The target is a DUF2158 domain-containing protein from Paracoccaceae, or possibly one domain of it. Its binding site is a largely hydrophobic patch of strands, bordered by loops and a short helix, and the binder is a helical minibinder of 81 residues.

Target sequence: MSNATGISVGDVVRLKSGGPAMTVESVISGDVVTCIWFSEERKFNTFFVTSTLTTATAEAVDDKDKRTMP

Starting binder: SNPIAEKLKKIMKRLKKKFIERGIDSEEDLELFEKLKDAVIIIAEQDPDVDVEQLLMGIALNYPKEKRKEVLEAIREELEQ

A model of the two together, with the target as the first chain:
Amino acid sequence: MSNATGISVGDVVRLKSGGPAMTVESVISGDVVTCIWFSEERKFNTFFVTSTLTTATAEAVDDKDKRTMP
Amino acid sequence: SNPIAEKLKKIMKRLKKKFIERGIDSEEDLELFEKLKDAVIIIAEQDPDVDVEQLLMGIALNYPKEKRKEVLEAIREELEQ
Repeated sequence: MSNATGISVGDVVRLKSGGPAMTVESVISGDVVTCIWFSEERKFNTFFVTSTLTTATAEAVDDKDKRTMP
Repeated sequence: SNPIAEKLKKIMKRLKKKFIERGIDSEEDLELFEKLKDAVIIIAEQDPDVDVEQLLMGIALNYPKEKRKEVLEAIREELEQ
């Protein structure tokens, strides 16, 4: 069975409300993942409830979104 | 039981009240809050050395940027107690 949203380690996601693309680092539970993203060559990570996330296509990501945080 | 996880249960109960008082109280906001409560407790139970402040700051990033000022203020009030 997939997790609650079908999100897996290595998937590219972003906040539904807008923000940079992030990579899923680990799955903590069916509803919670940790994600990483980079800003100014620094790695950031924290946990997200998957209902706040949507999948993102890495190839077309971010020309319009220059935020440093999700 | 894990003391940090028990501390977080109490913190999250107070924090929910602060969010509601600050208008972060739609059905969607409260559903997200309950998932975040469960998440931080799971993380703390898996890592008894986890930094409570770091977990609470992660909560703010789960809210839309328009709500983050009020969320952060509620978190800071809780951390300053």

At the start, binder helices 2 and 3 cover target I28, V32, F47, F48 and V49, while helix 4 meets the target's C-terminal tail. All structures and binding outcomes here are computed rather than measured. Each trial edits the baseline, the best design so far, and is judged against it.

## Trial 1: K35N+I43K

For the binder carrying K35N+I43K, predicted association with the target is strongly disfavored relative to the baseline. Originally, binder K35 rests against target V49, and I43 against target I28 and F47. The variant cannot be placed reliably. A charge at the hydrophobic position 43 is a plausible cause, but the two edits are not separated.

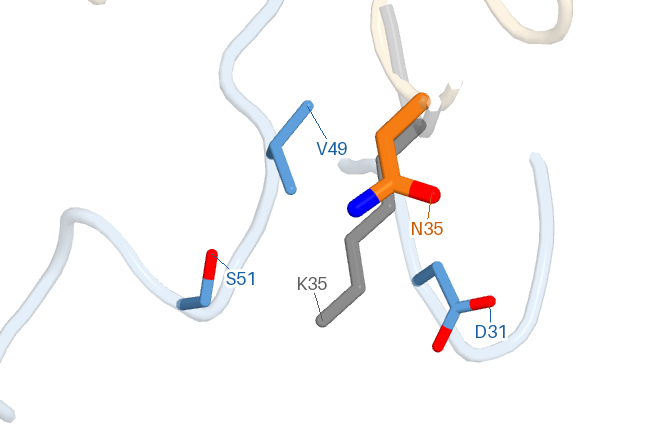
K35N beside target D31, V49 and S51, with the old side chain gray, the new one orange and target residues blue. Only one of the repeated predictions is pictured each time, with dashes for its possible hydrogen bonds; a bond that most other predictions lack is treated as absent in the text.

## Trial 2: L55A+G58S

Our model estimates that L55A+G58S greatly diminishes binding. Binder L55 lies against target F47, which alanine hardly reaches. S58 moves into contact with that ring, and binder K35 gains a salt bridge to target D31, but these gains apparently cannot offset a lost leucine, a crowded position 58, or both.

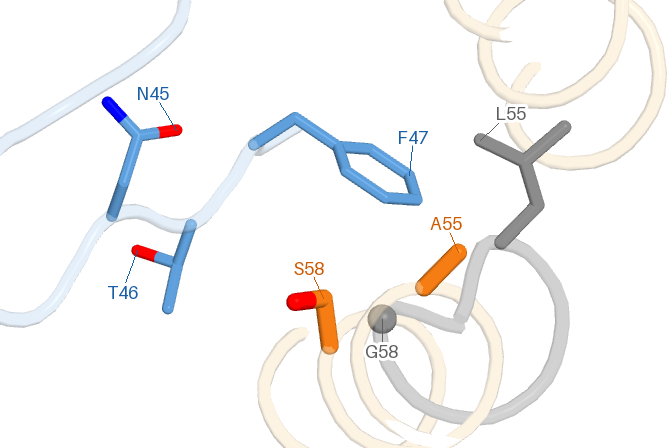
G58S and L55A near target N45, T46 and F47.

## Trial 3: I43F+K65G

Carrying I43F+K65G, the binder is predicted to be severely impaired in binding. F43 keeps the contacts with target I28 and F47 and adds T34, while G65 gives up the contact with target R67. The ring may fit poorly, or glycine may loosen helix 4. Reaching an extra target residue does not guarantee a gain.

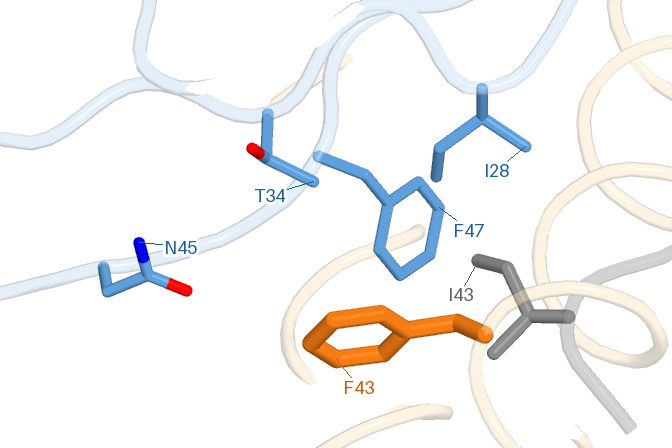
I43F among target I28, T34, N45 and F47.

## Trial 4: Q46F+N62M

Predicted binding after Q46F+N62M is far worse than that of the baseline. Binder Q46 only grazes target I28, whereas N62 hydrogen-bonds to the backbone of target F47 and V49 and touches F48. The variant has no dependable placement, but a methionine side chain cannot reproduce those bonds, which makes N62M the likelier cause.

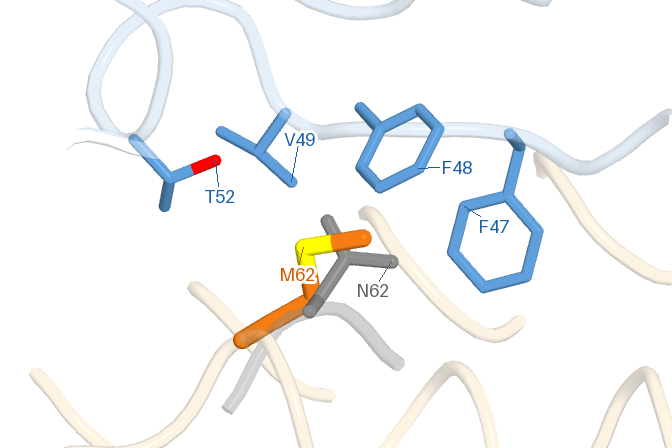
N62M beside target F47, F48, V49 and T52.

## Trial 5: L32Y

With L32Y, modelled association is strongly disfavored. Binder L32 sits snugly against target V49 and T52, while tyrosine makes only glancing contact with either. This single edit suggests that the spot suits a branched aliphatic side chain better than a long, flat ring.

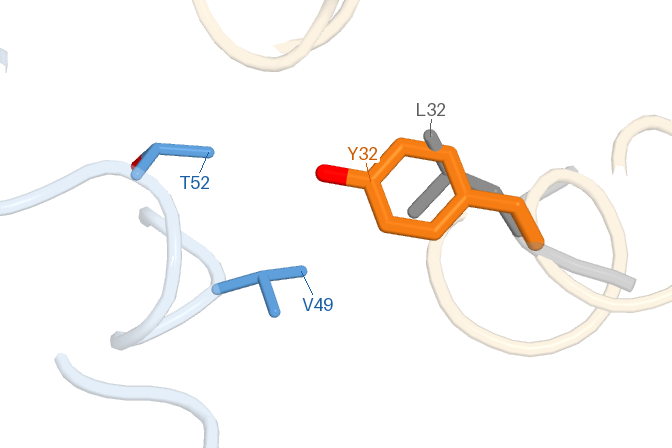
L32Y near target V49 and T52, with the old binder superimposed on the new pose.

## Trial 6: G58Q

Our model estimates that G58Q diminishes binding. Glycine scarcely meets target T46 and F47; glutamine contacts both and hydrogen-bonds to T46, and binder I42 now reaches target I28. These added contacts do not explain the loss, although confining a flexible polar side chain could carry a cost.

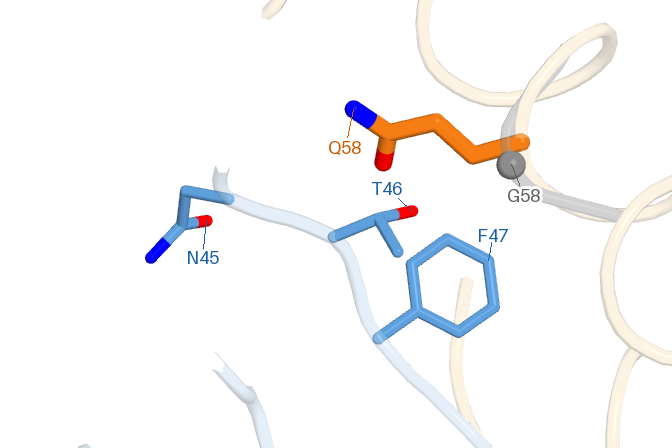
G58Q next to target N45, T46 and F47.

## Trial 7: P64Y

Carrying P64Y, the binder is expected to bind far less well than the baseline. Binder P64, in the loop between helices 3 and 4, leans on target S17. No trustworthy complex emerges for the variant. Proline restricts the backbone, so it may set the shape of this turn as well as supplying a contact.

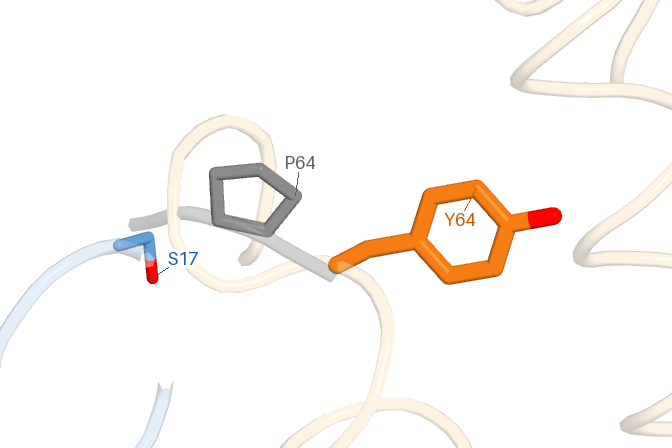
P64Y by target S17, with the variant superimposed on the earlier design's pose.

## Trial 8: I59Q

Computed binding after I59Q is much worse than that of the baseline. Binder I59 only brushes target F47, yet with glutamine the binder's position becomes uncertain. So light a contact hardly accounts for this; isoleucine may instead support the binder's own hydrophobic core.

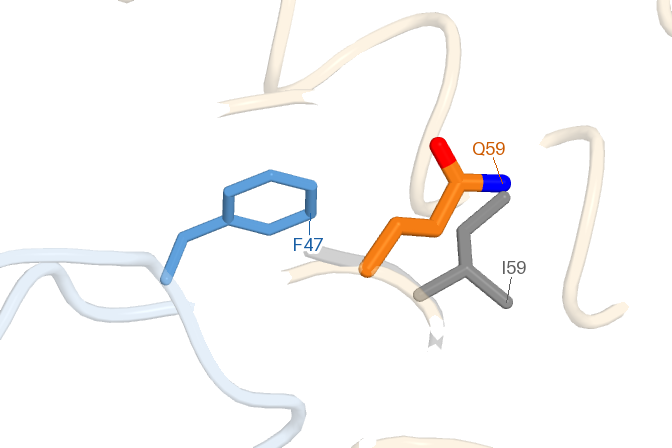
I59Q near target F47.

## Trial 9: I59Y+N62M

For the binder carrying I59Y+N62M, predicted association is heavily disfavored. Tyrosine adds bulk where I59 skims target F47, and methionine again removes the amide that bonds to the target backbone. The new contacts cannot be read with confidence. This echoes trial 4, but position 59 is sensitive too, so either edit could be responsible.

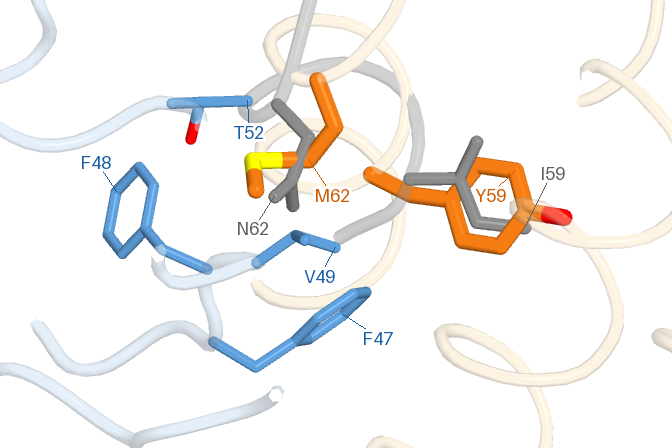
N62M and I59Y with target F47, F48, V49 and T52.

## Trial 10: K65R

Our model estimates that K65R boosts binding, and the edit joins the baseline. Both lysine and arginine lie against target R67, placing two positive charges close together, so the contacts leave the gain unexplained. One possibility is that arginine's flat, delocalized guanidinium group tolerates this neighbor better, since such groups can stack.

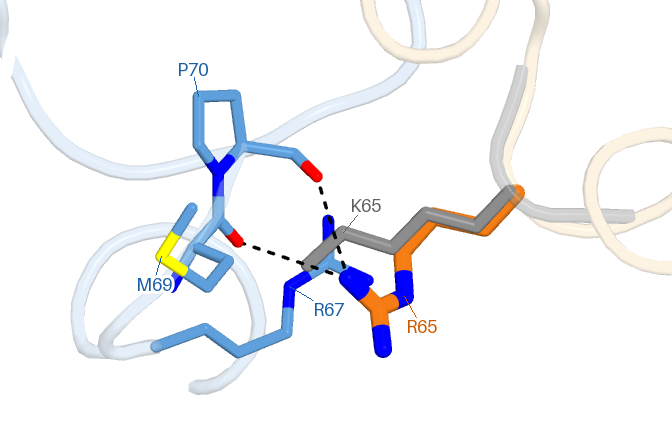
K65R alongside target R67, M69 and P70.

## Trial 11: A39V+L55A

Carrying A39V+L55A, the binder is greatly impaired in modelled binding. V39 retains alanine's contacts with target V32 and F47 and adds I28. A55 again nearly loses target F47, although binder I59 closes in on the ring. L55A is shared with trial 2, which casts suspicion on it without clearing valine.

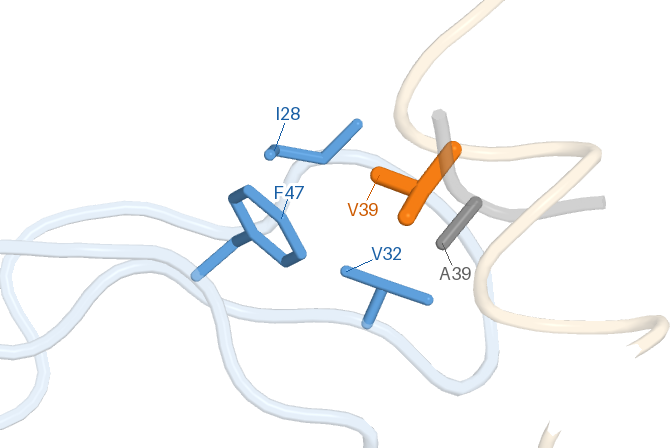
A39V among target I28, V32 and F47.

## Trial 12: L61A+V71I

Predicted binding after L61A+V71I is better than that of the baseline, so both edits are carried forward with K65R. A61 preserves leucine's contact with target F48 and adds target M69, which binder A60, R68 and L72 now also touch. Binder R65 leaves target R67 and, in the new baseline, forms a salt bridge with target D65.

The smaller side chain plausibly opens a pocket for the methionine. Position 71 has no lasting target contact before or after, but V71I could contribute from within the binder.

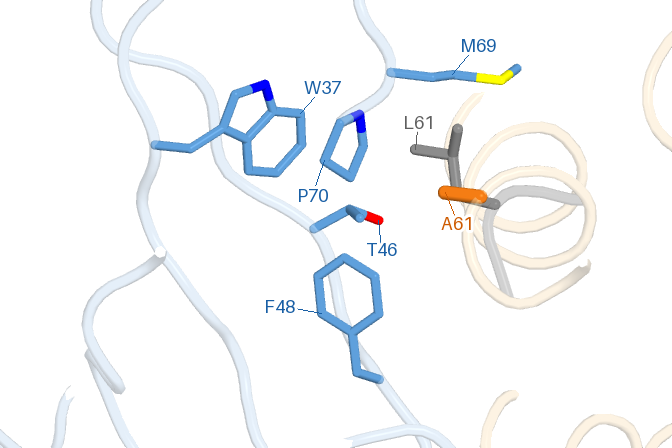
L61A with target W37, T46, F48, M69 and P70.

## Trial 13: A39S+N62A

With A39S+N62A, computed association is strongly disfavored relative to the baseline. Serine brings a hydroxyl to where A39 meets the nonpolar target V32 and F47, and alanine removes the N62 amide that bonds to the target strand. Either could be costly, though the modelled complex is too uncertain to show how.

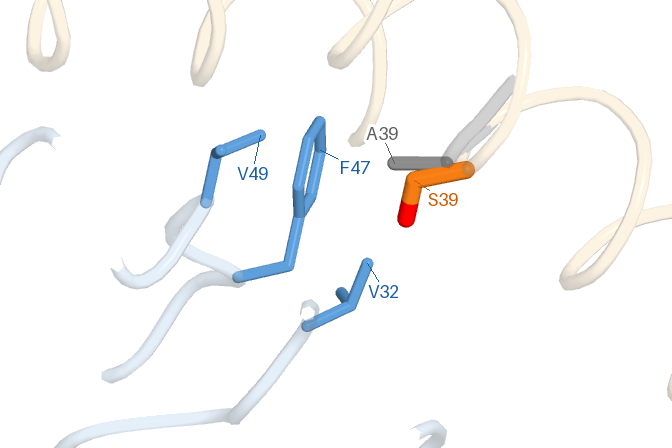
A39S near target V32, F47 and V49, with the variant overlaid on the earlier design's pose.

## Trial 14: K35Q+R68K

Our model estimates that K35Q+R68K leaves binding about the same, and the baseline stands. Like lysine, Q35 touches target V49 and hydrogen-bonds to target S51. K68 stays against target M69 but lacks arginine's hydrogen bond to the backbone of target P70, and binder L72 slips off M69. These losses seem minor, unless K35Q compensates for them.

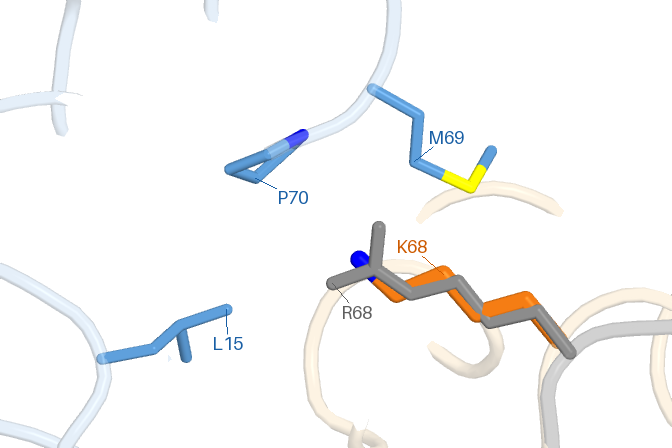
R68K beside target L15, M69 and P70.

## Trial 15: L36E+R65S

Carrying L36E+R65S, the binder is predicted to bind far more weakly. Binder L36 covers target V49, whereas E36 lies against target F47, bringing a charge to a nonpolar surface. S65 loses the salt bridge to target D65 and hardly reaches that residue. Both changes look unfavorable, and their shares are unknown.

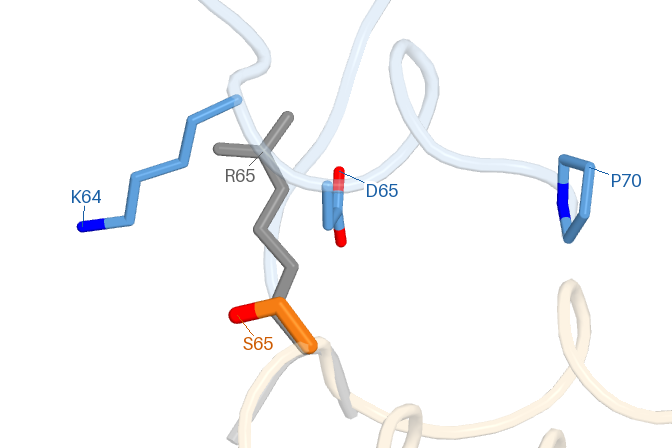
R65S near target K64, D65 and P70.

## Trial 16: L32N+I43V

Modelled binding after L32N+I43V is far worse than that of the baseline. N32 loses target V49 and keeps only a faint touch on T52. V43 retains target I28 but no longer reaches F47, and binder R65 again sits near the positive target R67. Thinner hydrophobic coverage at both ends of the patch is a likely explanation.

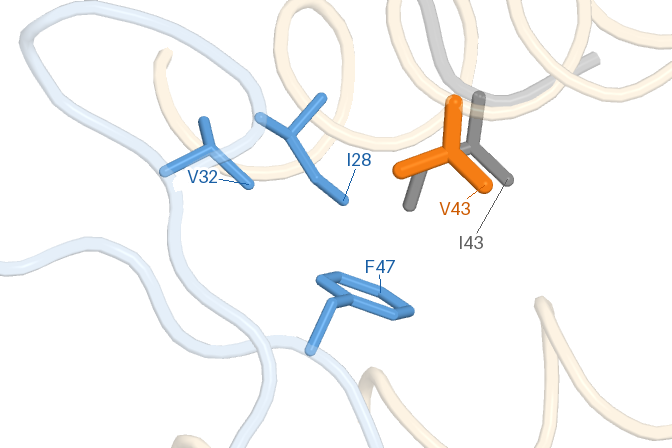
I43V with target I28, V32 and F47.

## Trial 17: Q46L

For the binder carrying Q46L, predicted association is on par with the baseline, and the edit is not kept. Glutamine and leucine both merely graze target I28. Added hydrophobicity seems to offer little at the rim, where the side chain has almost nothing to cover.

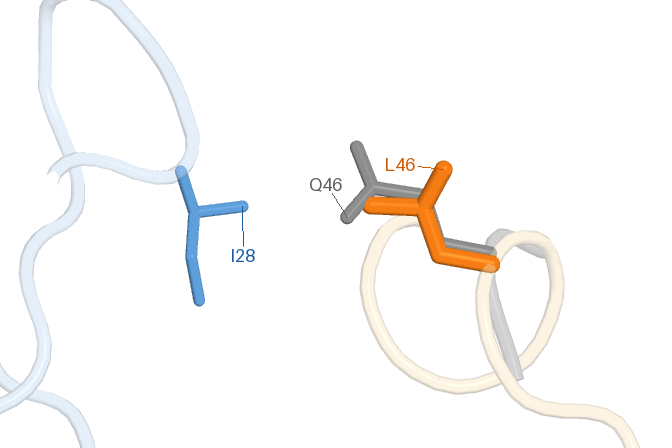
Q46L next to target I28.

## The final design

The best design is K65R+L61A+V71I, which is predicted to bind far better than the starting binder and has a confidently modelled interface.

Final binder: SNPIAEKLKKIMKRLKKKFIERGIDSEEDLELFEKLKDAVIIIAEQDPDVDVEQLLMGIAANYPREKRKEILEAIREELEQ

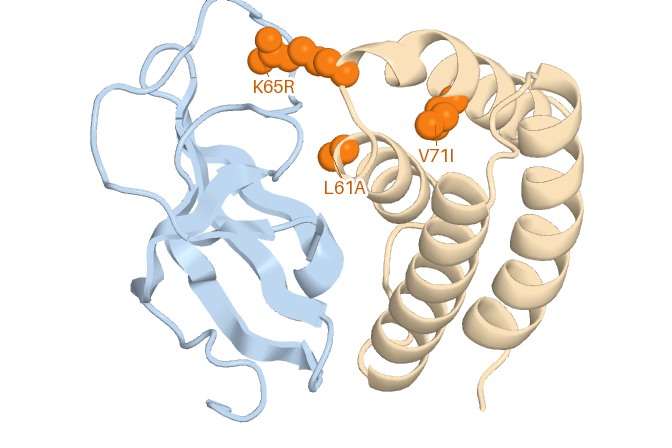
The whole final complex, with the target pale blue, the binder pale orange and side chains that differ from the start as orange spheres.

## What this target wants

The predictions favor an aliphatic surface over target I28, V32, F47 and V49, supplied by binder L32, L36, A39, V40, I43 and L55, with I59 close by. They also favor asparagine at binder position 62 to hydrogen-bond with the target backbone, although it is only ever replaced alongside another edit, and proline at 64 in the following turn.

At the target's tail, the favored arrangement is a small residue at binder position 61, joining A60, R68 and L72 around target M69, and arginine at 65 within reach of target D65. Binder position 46 accepts leucine, and K35Q+R68K is tolerated as a pair.

The predictions argue against putting charged or polar groups on the hydrophobic face, shortening binder L55 or I43, placing aromatic rings at 32, 43 or 64, and enlarging G58. These warnings are firmest for L32Y, G58Q, I59Q and P64Y, each tested alone; the rest are inferred from paired edits.